# Designing a nanobody against a YcaO domain-containing protein

The target was a YcaO domain-containing protein from Actinomycetes, or possibly one domain of it: MTEGTGRRPEVDLASGVEDVTLSILEWLGEQGVRAMIRVDAERMRDGQPAWTFAASGGPLDGGMRADGASVAECMGRALLRMREAGLAVPF

The starting binder was a 122-residue nanobody: QVQLVESGGGMVQPGGSLRLSCAASGFKFRLLDMSWVRRAPGKGPEWVSTIDYSGSSTYYADSVKGRFTISRDNAKNTLYLQMNSLKPEDTALYYCARVNYDVDRGGDPLYWGQGTQVTVSS

A model of the two together, with the target as the first chain:
Amino acid sequence: MTEGTGRRPEVDLASGVEDVTLSILEWLGEQGVRAMIRVDAERMRDGQPAWTFAASGGPLDGGMRADGASVAECMGRALLRMREAGLAVPF
Amino acid sequence: QVQLVESGGGMVQPGGSLRLSCAASGFKFRLLDMSWVRRAPGKGPEWVSTIDYSGSSTYYADSVKGRFTISRDNAKNTLYLQMNSLKPEDTALYYCARVNYDVDRGGDPLYWGQGTQVTVSS
């Protein structure tokens, strides 16, 4: 459990991000951003990266999407892209 | 305001090459995936190629794989399409498009320019 909205210094962007995915979604809602993560059963069956994060609205001009073979990979890519867009994601 | 200005089209013989450019302004180009879309005479839009925001991932329609190369220069806000081994069926108006993602509707090429004409004929 993270305290407040601040990111803890010891948290690696590449590790543990799947543990805070729901908190990231809640925070995005507070910023006016519509967001989801889902698994695509057909891509998973076909051995393709099946996890998709998508976000749109609020401060995101044009929205964004990230895909990954695991929740960790998907959310890691999503977090990087959101931060490059200027969102101060606290986790 | 979003502007996309395509250039580099022209007339070439089959087997020829062209390089298309797209100058982007009015948005943070480096943050968005970009696509090329074409419209042949009397037909609807056909997706050609997409490049992700960083330039690290590229995707192509089967009809152009191995012949076309998409690239981008984020420092110059410019998208490119190198077209080699051109065929008469590549004749079309080529549009540069930014891809917008909407959670409920997915990603679509949404904003595009006026296009640049490519004509391949013997």

Numbering here is sequential along each chain, with no antibody scheme, and residues are the binder's unless called the target's. The site spanned a helix, a loop and neighbouring strands. CDR1 and CDR2 met the helix at target R81 and E84, while CDR3 followed the loop around target G62 and reached the strands near target R34 and A54.

All structures and binding outcomes here were computed rather than measured. Each step mutated the baseline, the best design up to that point.

1. Following S56G and Y101F, predicted binding was about unchanged, and the baseline stayed. F101 kept the backbone hydrogen bond to target G62 and lay against target A54 and R65, where tyrosine had covered target G63, M64 and R65. The hydroxyl therefore seemed dispensable. Position 56, previously without a steady partner, grazed target residues 5 to 8.

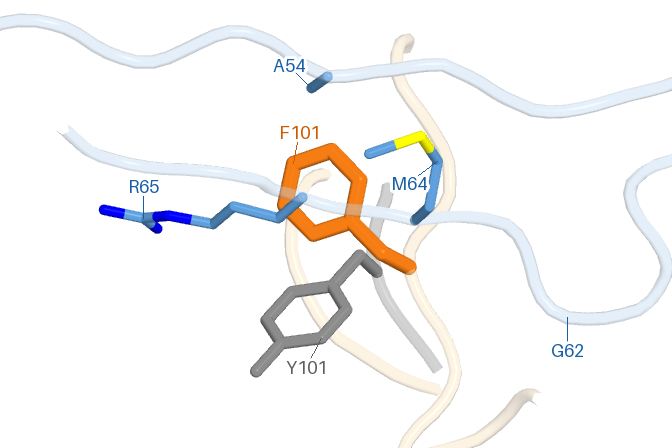
Y101F is shown near target A54, G62, M64 and R65, with the old side chain gray, the new one orange and target residues blue. Only one of the repeated predictions is pictured each time, with dashes for its possible hydrogen bonds; some don't hold up in repeat predictions, and the text doesn't count them.

2. Next came Y53M, and the result was a looser predicted binder than the baseline. Y53 had rested on target R81 and E84 and hydrogen-bonded to the latter. The variant could not be placed reliably, but flexible methionine probably made a poor substitute for a flat ring against this helix.

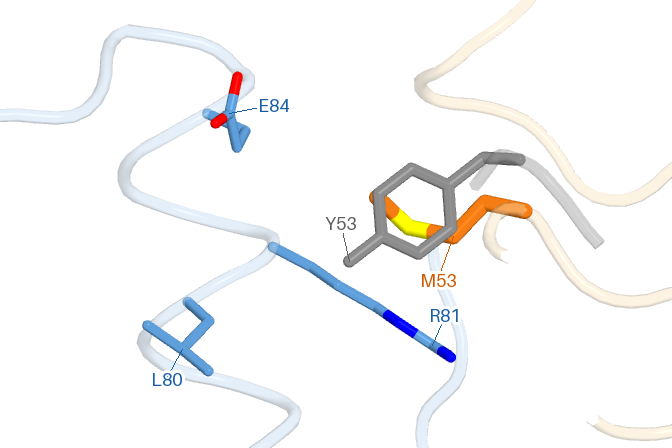
Y53M is shown beside target L80, R81 and E84.

3. The D33G form was predicted to grip the target less tightly. In CDR1, D33 had formed a salt bridge with target R81. No dependable pose emerged, so the cost may have come from the missing charge or from glycine loosening the backbone.

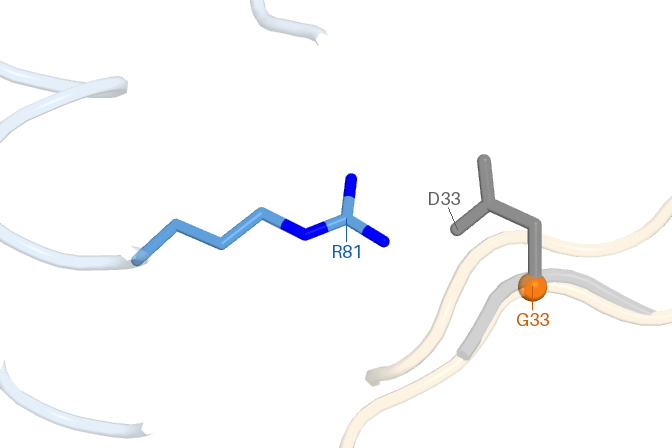
D33G is overlaid on the earlier pose near target R81.

4. R98H raised a flag for a possible loss of predicted affinity. R98, at the base of CDR3, had paired with target D61. The variant's placement was uncertain, but histidine, shorter and mostly neutral, was unlikely to preserve that salt bridge.

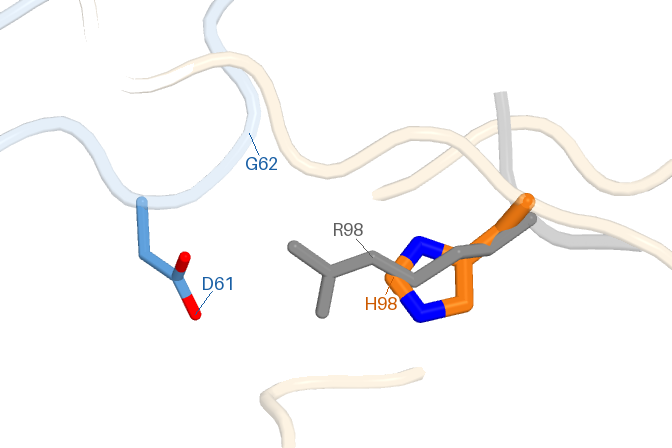
R98H is overlaid on the earlier pose near target D61 and G62.

5. Against the target, the variant with R98K and V103Q performed worse than the baseline in the predictions. V103 had nestled among target R34, M36, A54 and A55, with a backbone hydrogen bond to target S56. Glutamine may have been too polar there, or lysine less suited to target D61. With no trustworthy pose, neither could be singled out.

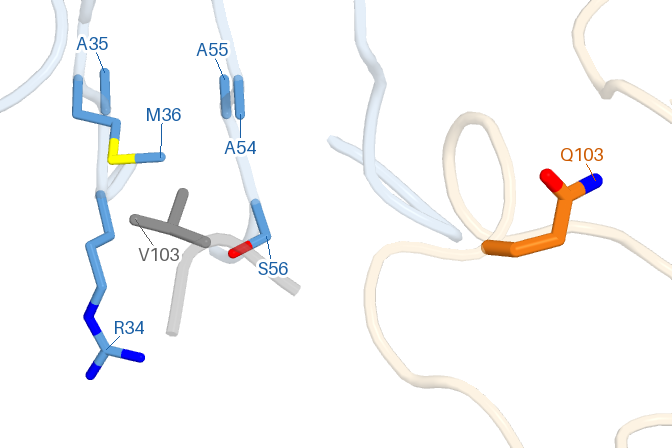
V103Q is overlaid on the earlier pose among target R34, M36, A54 and A55.

6. Seemingly, the Y101M variant's computed affinity was lower than the baseline's. Tyrosine had lain along target G63, M64 and R65, whereas the variant found no convincing position. Since phenylalanine had been tolerated, the aromatic ring looked important.

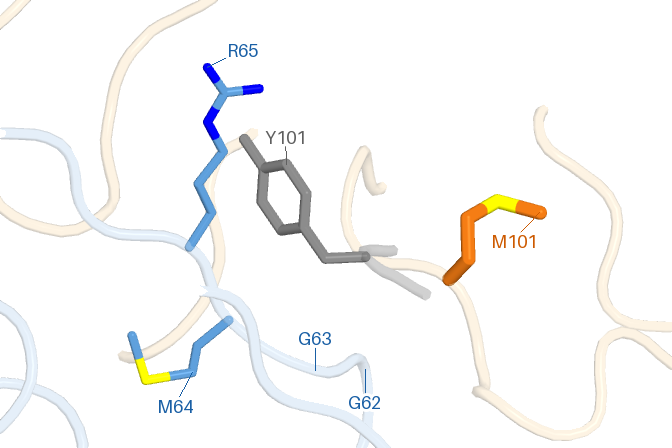
Y101M is overlaid on the earlier pose along target G62 to R65.

7. Following D104Q, the complex showed impaired predicted binding. D104 in CDR3 had made a salt bridge with target R34. The new geometry was unresolved, but a neutral amide presumably could not replace that charge pairing.

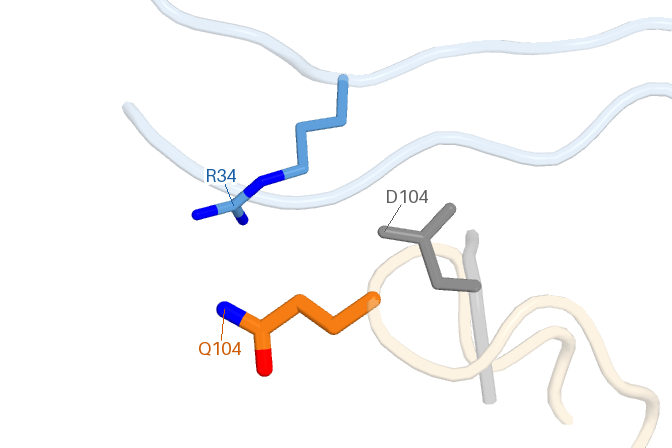
D104Q is shown beside target R34.

8. The pair under evaluation was N100D and Y101W, and it gave a tighter predicted binder, which became the baseline. Position 100 still touched target G62. W101 retained tyrosine's backbone bond to that glycine and its contacts with target G63, M64 and R65, while D102 gained a hydrogen bond to target S56. The broader ring may have covered this stretch better, although neither mutation was tested alone.

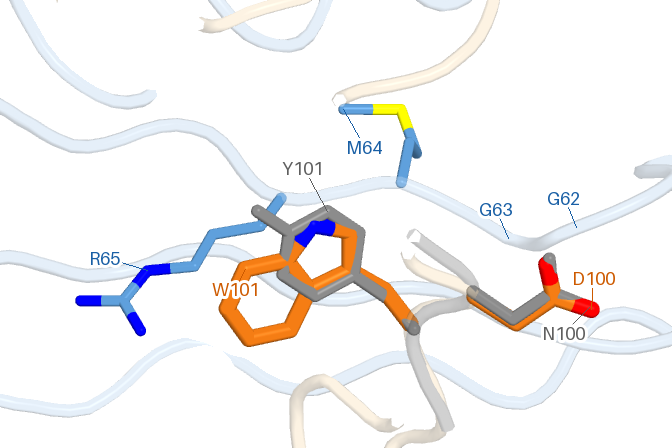
N100D and Y101W are shown along target G62 to R65.

9. The W101A form was expected to grip the target far less tightly. Alanine removed the ring that had covered target G63, M64 and R65, and no reliable pose remained. Because alanine can still make a backbone hydrogen bond, this again pointed to the aromatic surface.

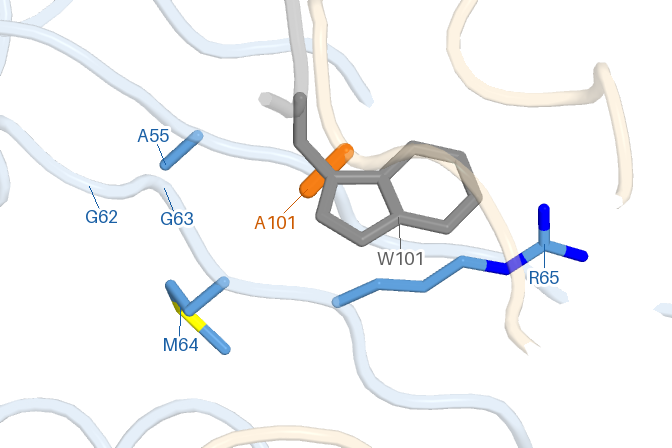
W101A is shown near target A55 and G62 to R65.

10. V99S was flagged for a possible large loss of predicted affinity. V99 had only brushed target G62, and the variant could not be placed, so contacts did not explain the drop. Perhaps valine supported the shape of CDR3.

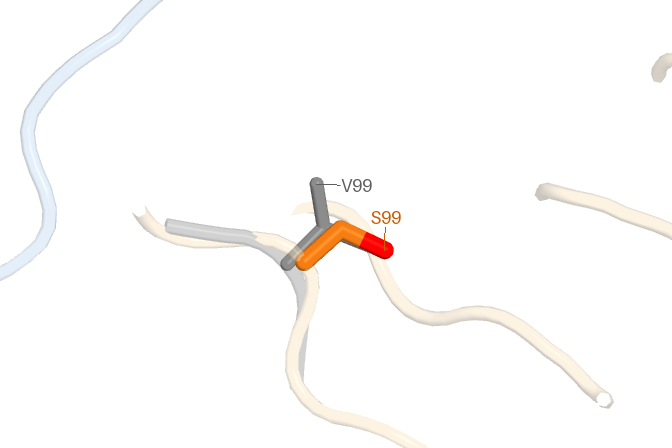
V99S is overlaid on the earlier pose, with no target residue close enough to draw.

11. Against the target, Y53H performed about on par with the baseline in the predictions and was not kept. Like tyrosine, histidine leaned on target R81 and hydrogen-bonded to target E84, and it added a hydrogen bond to target R81. A smaller ring apparently sufficed where methionine had not.

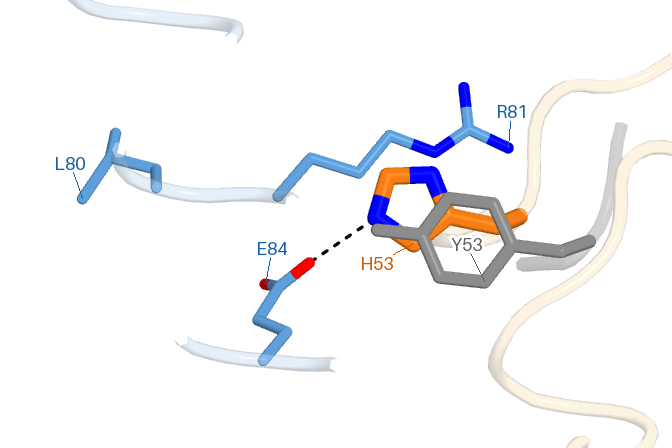
Y53H is shown beside target L80, R81 and E84.

12. With R30Y and V103D, modelled affinity seemed far lower than the baseline's. R30 in CDR1 had only skimmed target E84, whereas V103 had sat against target R34, A35, M36, A54 and A55. Burying a charge in that largely nonpolar patch was the likelier problem, but the pose was uncertain and R30Y may have contributed.

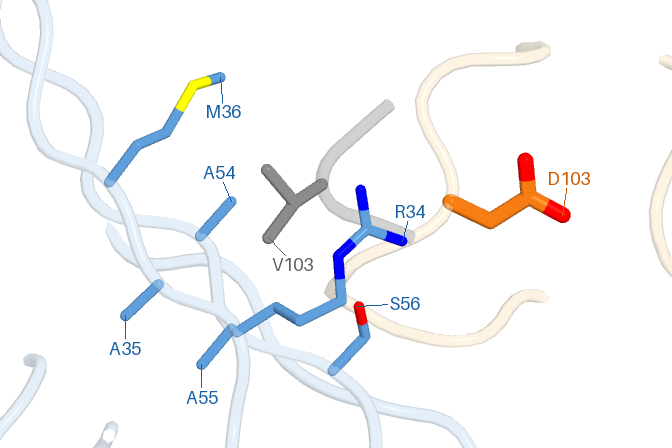
V103D is overlaid on the earlier pose among target R34, M36, A54 and A55.

13. Following L31D and V99E, predicted binding was severely impaired. L31 had touched target A85 and made a backbone hydrogen bond to target R81, while V99 had grazed target G62. No credible pose emerged. Either acid could have disrupted nonpolar packing, especially with target E84 and D61 in the vicinity.

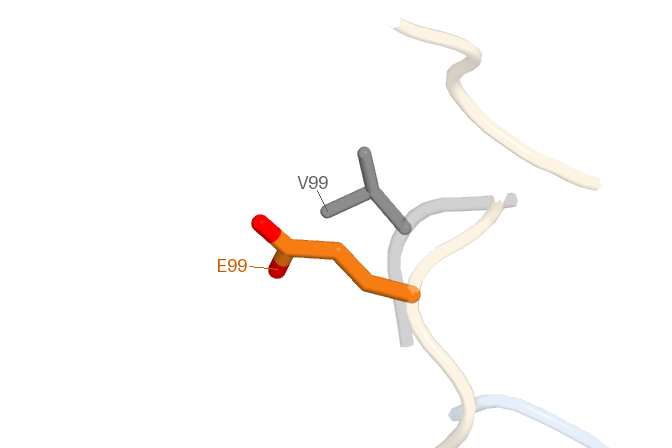
V99E is overlaid on the earlier pose, with no target residue close enough to draw.

14. Then Y53W and T58I were evaluated, giving a tighter predicted binder and a new baseline. W53 lay against target R81 and E84 without tyrosine's hydrogen bond, and position 58 had no steady contact before or after. R30 gained a salt bridge to target E84, while D33 lost its bridge to target R81 and V103 lost touch with target A35. The larger ring was a plausible cause, though an indirect effect of I58 remained possible.

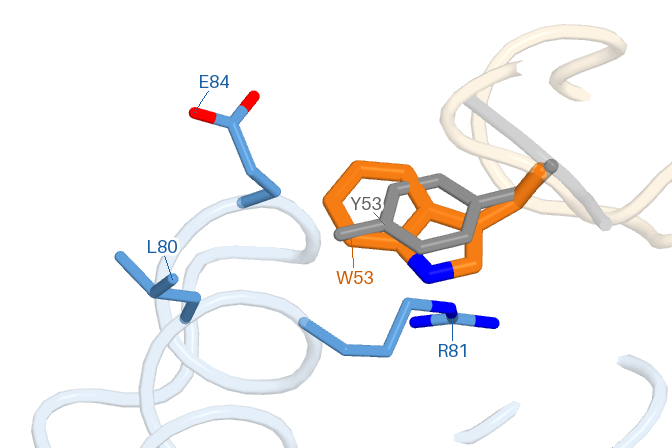
Y53W is shown beside target L80, R81 and E84.

15. The R98I form was modelled as gripping the target far less tightly. Isoleucine could not form arginine's salt bridge with target D61, and the complex had no dependable arrangement. As with histidine, the loss suggested a need for a long, positive side chain.

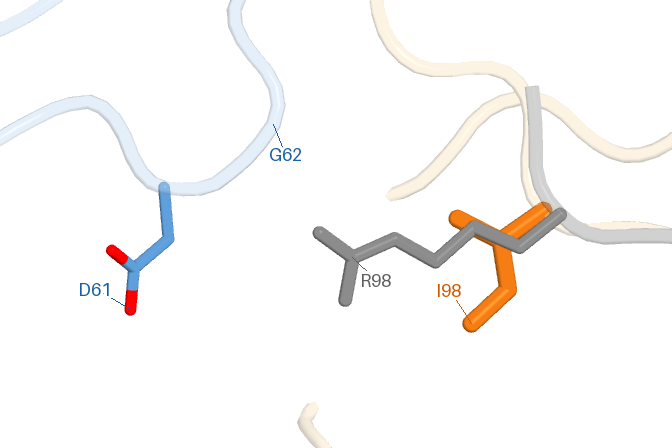
R98I is shown beside target D61 and G62.

16. S57Y drew a flag for a possible gain in predicted affinity and became the baseline. In CDR2, serine had made no lasting contact, but tyrosine reached target P49, D67 and R77 and hydrogen-bonded to target E73. Target R77 also gained a salt bridge from D52 and a hydrogen bond from S54, and Y59 bonded to target D67, although W53 lost contact with target E84. The ring apparently filled unused space and helped its neighbours engage.

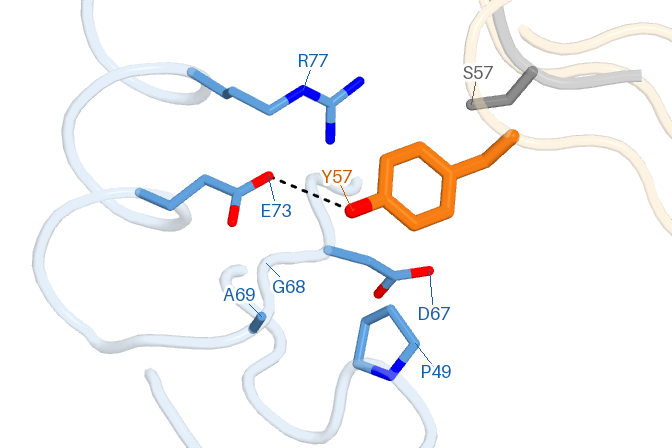
S57Y is shown among target P49, D67, E73 and R77.

17. Against the target, the variant with D52N and S54W was predicted to perform far worse than the baseline. Both positions lost their bonds to target R77, leaving N52 without a steady partner and W54 against target R8 and P9. The pose shifted: W53 regained target E84, but Y57 lost target P49 and E73, and L31 no longer packed against target R81. Lost charge, added bulk or both may have unsettled CDR2.

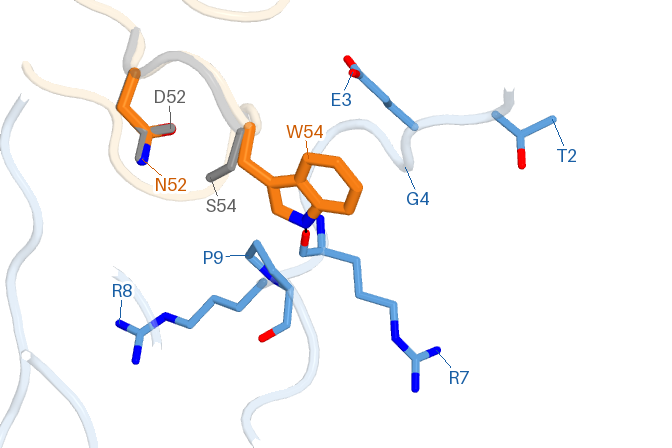
D52N and S54W are shown near target T2 to G4 and R7 to P9, with the old binder overlaid on the new pose.

The best design came from step 16 and carried Y53W, S57Y, T58I, N100D and Y101W. Its predicted binding was far better than the starting design's, with moderate confidence in the interface.

Its sequence was: QVQLVESGGGMVQPGGSLRLSCAASGFKFRLLDMSWVRRAPGKGPEWVSTIDWSGSYIYYADSVKGRFTISRDNAKNTLYLQMNSLKPEDTALYYCARVDWDVDRGGDPLYWGQGTQVTVSS

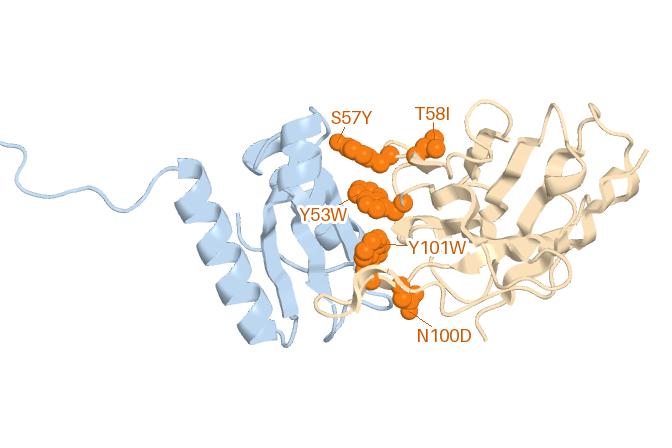
The final complex is shown with the target pale blue, the binder pale orange and side chains that differ from the start as orange spheres.

So what did this target want? In CDR3, the predictions favored arginine at 98 for target D61, an aromatic ring at 101 along target G62 to R65, nonpolar valine at 103 against the strands, and an acid at 104 for target R34. Tryptophan at 101 with aspartate at 100 did best. In CDR2, they favored a ring at 53 against target R81 and tyrosine at 57 reaching target E73, with acidic D52 and small, polar S54 beside target R77. They also favored keeping L31 and V99 nonpolar. The changes to avoid were removing those rings, neutralizing the charges at 98 or 104, putting glycine at 33, and introducing polar side chains at 99 or, on less direct evidence, at 31 and 103.